Engineer: The target is a starvation-inducible DNA-binding protein from Actinomycetes, with this sequence: MPITATNQATYAIDGHVGDVLQQTLVDLLDLTLLAKQAHWNLTGPRFLPLHQQLDTLADATREHADTIAERAATIGTAPDGRSNTIAATSRLPQLDSGTLRDDTVIRRITEILSTTAAGLRQAIEATADDPITQDLLITTGHTIEQQAWLFRSQQ

The starting design is a 67-residue minibinder: SMEKEMKDLRIAINHSKVLIKKAEAFLAQPKGASSKEERDQAKSDLKQYKVDLKQSQARLAELEALQ

Computed backbone of the complex, before any changes:
């Protein structure tokens, strides 16, 4: 069996941890886009607090996405954040195009955050064999569950 | 930052002003032009838009005084 400097040592090994990181990445990137979409199209009462909260959400998810992508690269999985990959593989519910009323934004973003949080809990369970990856996913899950609570509380 | 908050406040002020005008125009139509539910929602929204506008204007004035 060949060893030393094999193509496998230089190629990403697509194991279950790498697959989990890739799915988490595309969901977080889609969440960033959805938060910005709502931020730009929001109308109605409560505009200012929601406008600011959505931008805070987008910033936080962008930072977590970077952490997840760099962890994927670190363990030998090439992260794929291209727009067509996100569109094909994101698990998140989508927003309608056009103007979004405040009550619609609150309800839909809460649903999107809950879906993201559930996916992160599954990812955490699936990565117990890589405690460093699991720790990063737990940190992301903490942020997402807190954000879900903040939006849900405005219903 | 103070600059970001002031930008968001100016956007919110303009947003409230536009929605006040739209809600008032909607409510000025004859009652048969819309359902009771739509009119009740517009009245509730209009009240809140006026509150939002006052709060945003007051906060912006506070920040402008600090510059």
């Amino acid at each position: 069996m060949p060893i030393t400097a094999t193509n496998q040592a230089t190629y990403a090994i697509d194991g279950h941890v790498g697959d989990v990181l890739q799915q988490t990445l595309v969901d977080l990137l889609d969440l960033t886009l959805l938060a910005k979409q709502a931020h730009w199209n929001l109308t109605g009462p409560r505009f200012l607090p929601l406008h600011q909260q959505l931008d805070t959400l987008a910033d936080a998810t962008r930072e977590h996405a970077d952490t997840i992508a760099e962890r994927a690269a670190t363990i030998g999985t090439a992260p794929d954040g291209r727009s067509n990959t996100i569109a094909a593989t994101s698990r998140l519910p989508q927003l309608d195009s056009g103007t979004l009323r405040d009550d619609t934004v609150i309800r839909r973003i809460t649903e999107i955050l809950s879906t993201t949080a559930a996916g992160l809990r599954q990812a955490i369970e699936a990565t117990a064999d890589d405690p460093i990856t699991q720790d990063l996913l737990i940190t992301t899950g903490h942020t997402i569950e807190q954000q879900a609570w903040l939006f849900r509380s405005q219903q | 930052s103070m600059e970001k908050e002031m930008k968001d406040l100016r956007i919110a002020i303009n947003h409230s002003k536009v929605l006040i005008k739209k809600a008032e125009a909607f409510l000025a139509q004859p009652k048969g032009a819309s359902s009771k539910e739509e009119r009740d929602q517009a009245k509730s929204d209009l009240k809140q838009y006026k509150v939002d506008l006052k709060q945003s204007q007051a906060r912006l004035a506070e920040l402008e005084a600090l510059q």

Where does it sit?

Analyst: The complexes are all models, and every outcome is a prediction drawn from them, not a measurement. The target's site includes a loop from L42 to P45, the helical residues F47, L48, H51, Q52 and D55, and R101 in another loop. The binder faces it with helices 1 and 2.

Engineer: Each variant is compared with the parent, the best design so far. What does S56→F do in binder helix 2?

Analyst: It ranks worse. S56 only grazes target L48, and with phenylalanine the binder has no reliable placement. The ring may be too bulky there.

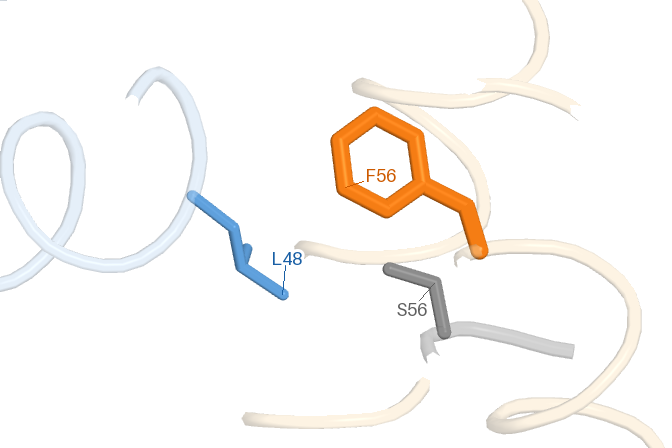
S56→F near target L48, with the old side chain gray, the new one orange and target residues blue. Here and below, any dashes link polar atoms that lie close in one sampled model; the text follows the consensus of the predictions, so the two can differ.

Engineer: And L19→E, in helix 1?

Analyst: Predicted affinity rises sharply, and this becomes the parent. Leucine rests against target G44, whereas glutamate just brushes T43. Those contacts hardly explain the gain, though a polar group may suit this loop edge better.

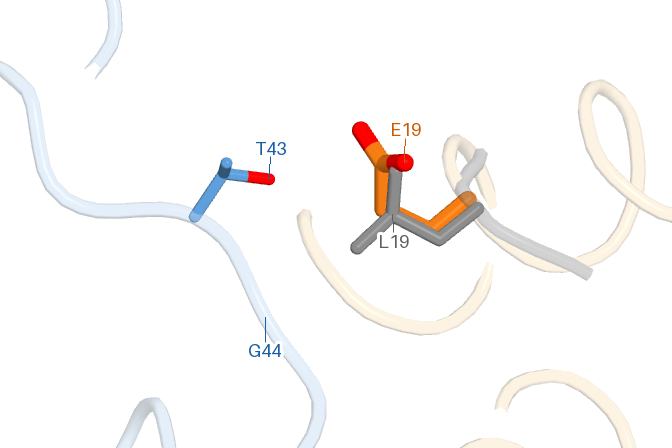
L19→E beside target T43 and G44.

Engineer: What about M6→I?

Analyst: The swap is predicted to be neutral and is not kept. Neither side chain makes a lasting target contact from this part of helix 1.

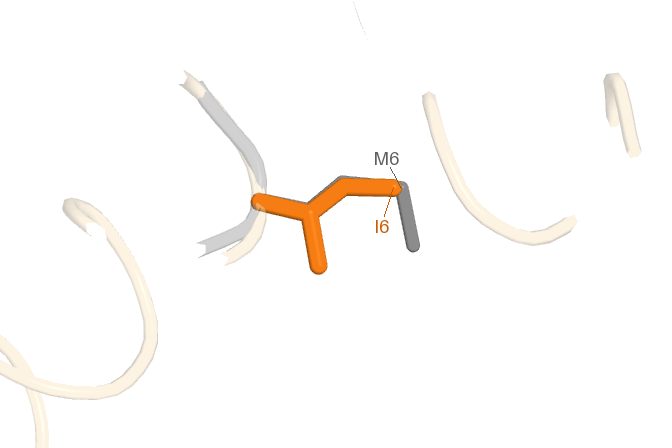
M6→I, with no target residue close enough to draw.

Engineer: How does Q48→Y fare in helix 2?

Analyst: It is a far poorer predicted binder. Both residues lie against target P45, and the variant even adds hydrogen bonds from binder D8 to target Q52 and from binder Y49 to the target's G44 backbone. The contacts leave the loss unexplained.

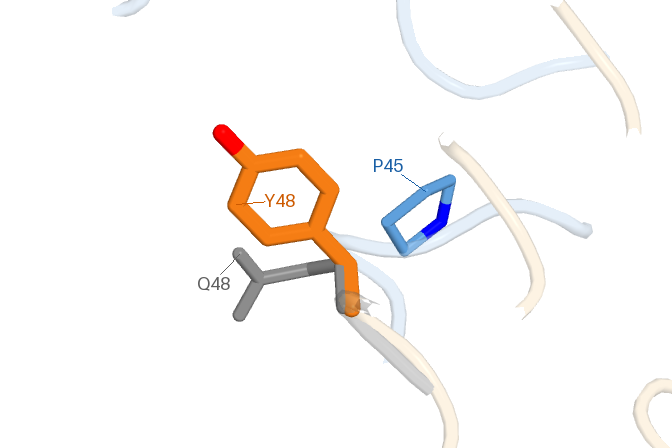
Q48→Y next to target P45.

Engineer: What happens with D8→L in helix 1?

Analyst: Predicted affinity falls steeply. D8 sits against target H51 and Q52, while the leucine variant's position is uncertain. Those polar neighbors plausibly prefer a small carboxylate to a hydrocarbon.

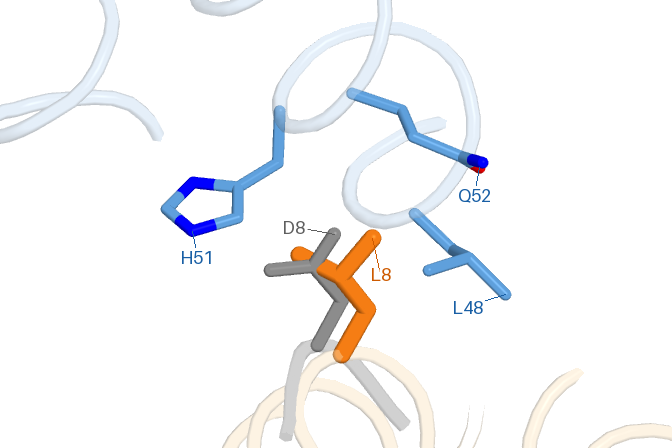
D8→L with target L48, H51 and Q52.

Engineer: And D45→Y, in helix 2?

Analyst: That is predicted to be deleterious. D45 touches target P45 and forms a salt bridge with R101. Tyrosine contacts both and hydrogen-bonds to R101, and binder Y49 gains its bond to the target's G44 backbone. Apparently these do not make up for the lost charge pair.

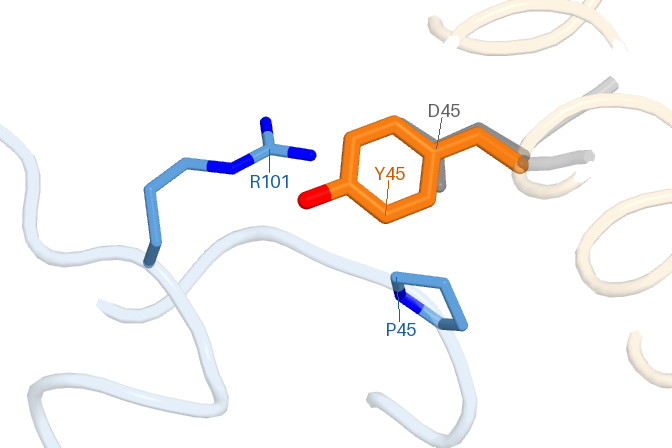
D45→Y beside target P45 and R101.

Engineer: What if D8→L, Q48→E and D52→K come together?

Analyst: The variant ranks far worse. In the parent, D8 meets target H51 and Q52, Q48 meets P45, and D52 in helix 2 skims P45 and R46. No dependable binding geometry remains. D8→L is predicted to be damaging alone, so the other swaps cannot be judged.

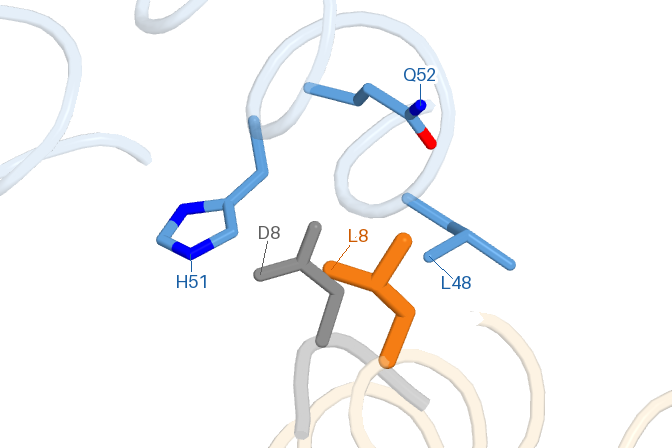
The D8→L swap of this variant, with target L48, H51 and Q52.

Engineer: How about E5→Q, D8→H and H15→T, all in helix 1?

Analyst: Together they are predicted to be severely damaging. Binder E5 only brushes target Q52, but D8 leans on H51 and Q52, and binder H15 nestles against T43 and F47 while hydrogen-bonding to the G44 backbone. The variant cannot be placed confidently. Threonine may be too short to replace histidine, though no swap is isolated.

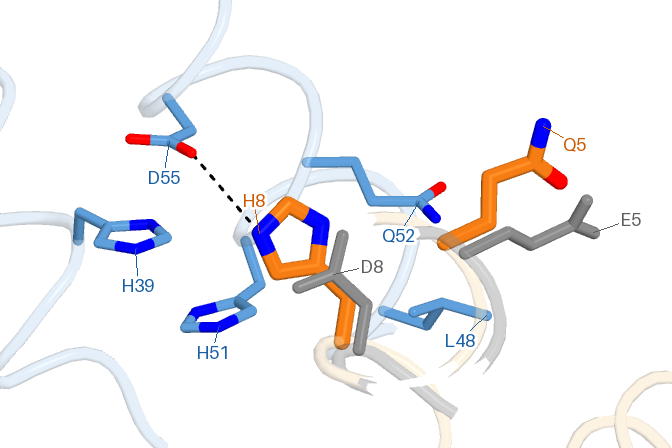
D8→H and E5→Q with target H39, L48, H51, Q52 and D55.

Engineer: What does D45→E do?

Analyst: Predicted affinity falls. Glutamate keeps the salt bridge to target R101 but loses the contact with P45. Taken with the tyrosine result, this suggests the position needs both negative charge and aspartate's short reach.

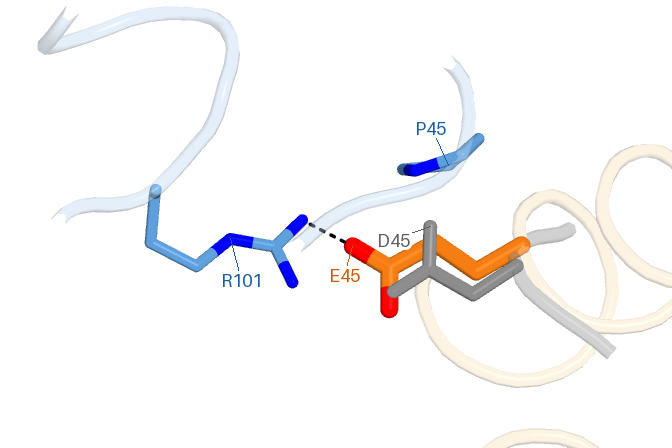
D45→E near target P45 and R101.

Engineer: And E19→I with Q41→R and D45→S?

Analyst: That gives a much poorer predicted binder. The parent's E19 lightly touches target T43, its Q41 in helix 2 grazes R101, and its D45 pairs with that arginine. The variant has no trustworthy pose. Removing an acid and adding a positive charge near R101 could be responsible, as could a hydrophobic residue at 19.

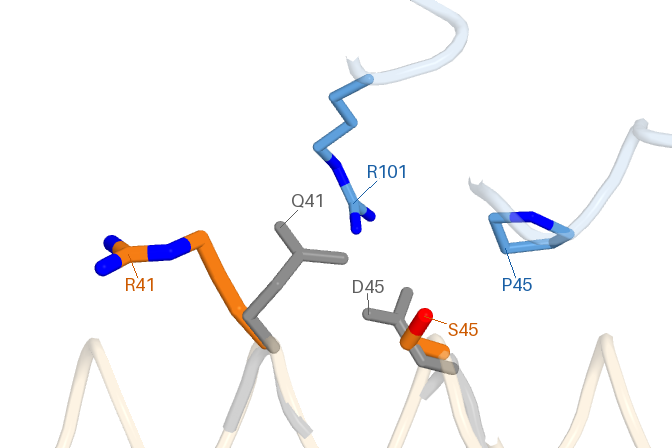
D45→S and Q41→R near target P45 and R101, with the variant laid onto the parent's pose.

Engineer: What about I11→H with Q41→S and D52→M?

Analyst: The set is predicted to be advantageous, and all three enter the parent. In helix 1, H11 lies against target F47 as isoleucine does, while S41 gives up the faint touch on R101. M52 settles against target P45, F47 and L48, where aspartate makes little contact. Binder H15 gains a hydrogen bond to target T43, and Y49 one to the G44 backbone. The fuller packing may help, but the credit belongs to the set.

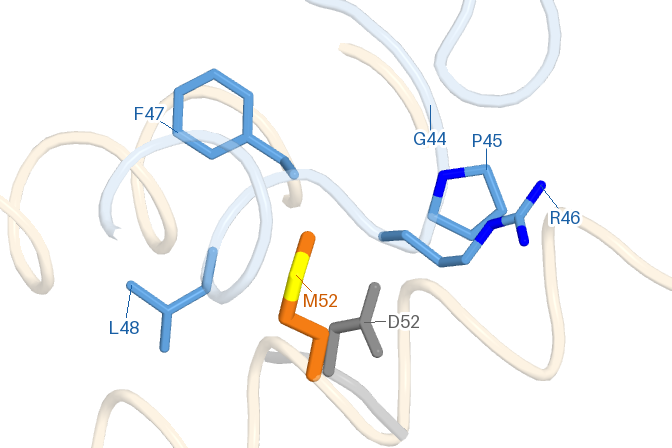
D52→M among target G44, P45, R46, F47 and L48.

Engineer: How do H15→V, Q48→W and M52→I fare?

Analyst: They rank far worse. The parent's H15 bonds to target T43 and G44, Q48 touches P45, and M52 covers P45, F47 and L48; the variant's placement is unresolved. Valine's side chain cannot make those bonds, and tryptophan echoes the earlier tyrosine at 48, but the blame cannot be divided.

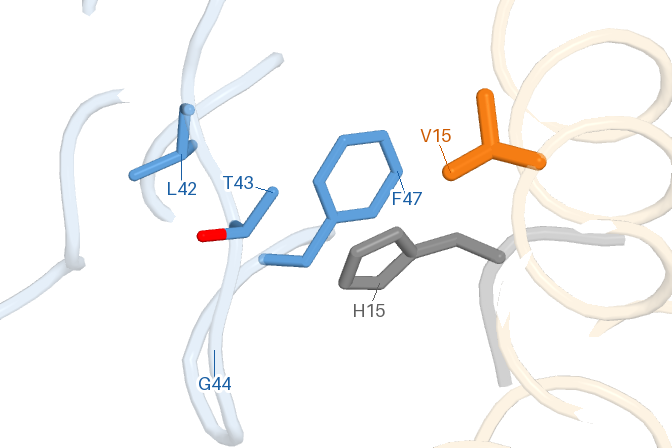
H15→V with target L42, T43, G44 and F47.

Engineer: And M52→N?

Analyst: It is a better predicted binder and becomes the parent. Asparagine trades methionine's hydrophobic contacts for a hydrogen bond to the backbone of target P45. Binder E19 now bonds to target T43, while Y49 loses its bond to G44. A well-placed polar group seems worth more here than broad packing.

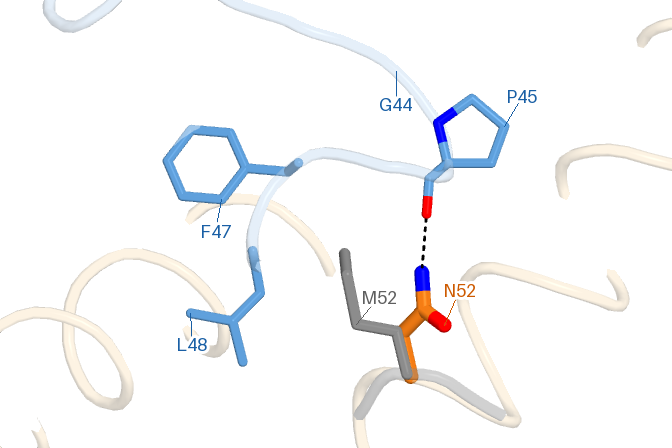
M52→N beside target G44, P45, F47 and L48.

Engineer: What does E19→D give?

Analyst: Predicted affinity falls. Aspartate only skims target T43 and G44, without glutamate's hydrogen bond, probably because it is shorter. Binder H15 also loses its packing against T43 and its bond to the G44 backbone.

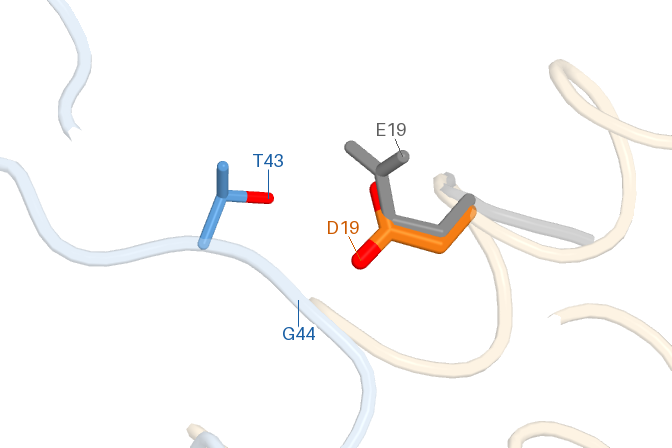
E19→D near target T43 and G44.

Engineer: And E19→G?

Analyst: This ranks worse too. Glycine has no side chain to bond with target T43 and may also loosen the helix. Binder Y49 regains its bond to the G44 backbone, which evidently does not compensate.

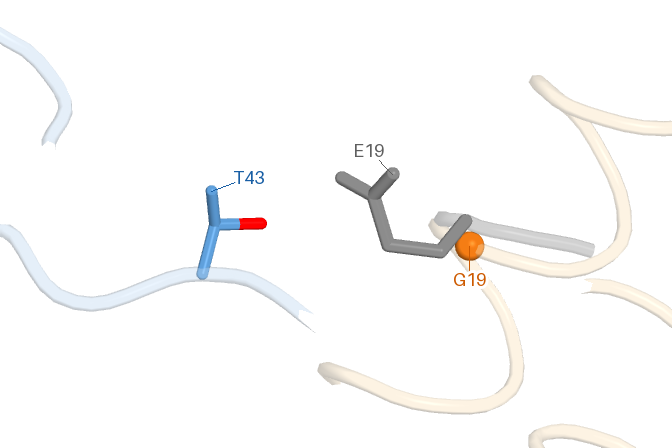
E19→G beside target T43.

Engineer: What does D8→L do in the current parent?

Analyst: It is predicted to be strongly deleterious. Here leucine keeps the contacts with target H51 and Q52, while binder H11 gains a hydrogen bond to H51 and Y49 one to the G44 backbone. The contacts do not account for the drop, but its recurrence suggests aspartate's charge or polarity matters.

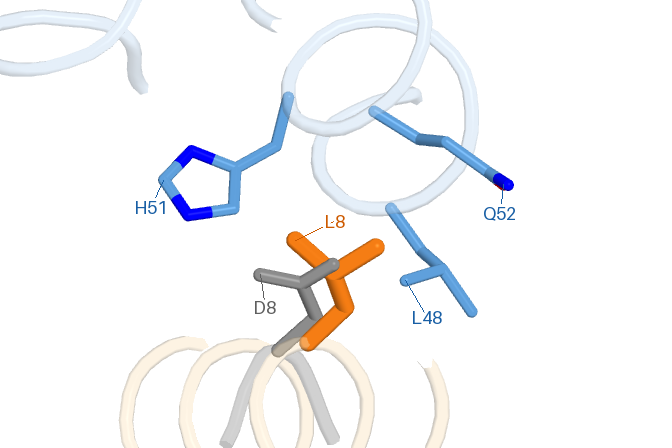
D8→L alongside target L48, H51 and Q52.

Engineer: Which design is best overall?

Analyst: The one carrying I11→H, L19→E, Q41→S and D52→N. It ranks far better than the start and has a confidently predicted interface: SMEKEMKDLRHAINHSKVEIKKAEAFLAQPKGASSKEERDSAKSDLKQYKVNLKQSQARLAELEALQ

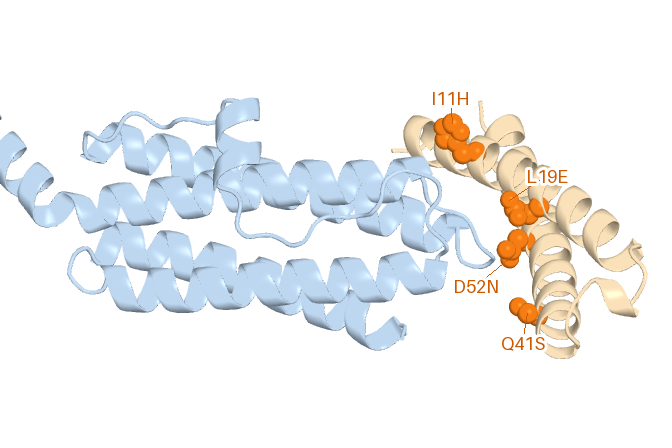
The final complex, with the target pale blue, the binder pale orange and side chains that differ from the start as orange spheres.

Engineer: So what does this target want from a binder?

Analyst: The predictions favor polar side chains of suitable length around the target's loop: binder H15 bonding to the G44 backbone, E19 reaching T43, and N52 bonding to the P45 backbone. They also favor aspartate at binder 45, pairing with target R101, and at binder 8, against H51 and Q52.

Binder H11 and A12 cover target F47, with A12 also meeting L48. Binder Q48 and Y49 rest on P45, and K4 pairs with target D55. No variant tests K4, A12 or Y49.

The swaps to avoid are leucine at 8, tyrosine at 48, phenylalanine at 56, tyrosine or glutamate at 45, and leucine, aspartate or glycine at 19. Extra hydrogen bonds alone are a poor guide, since several variants gain them while predicted affinity falls.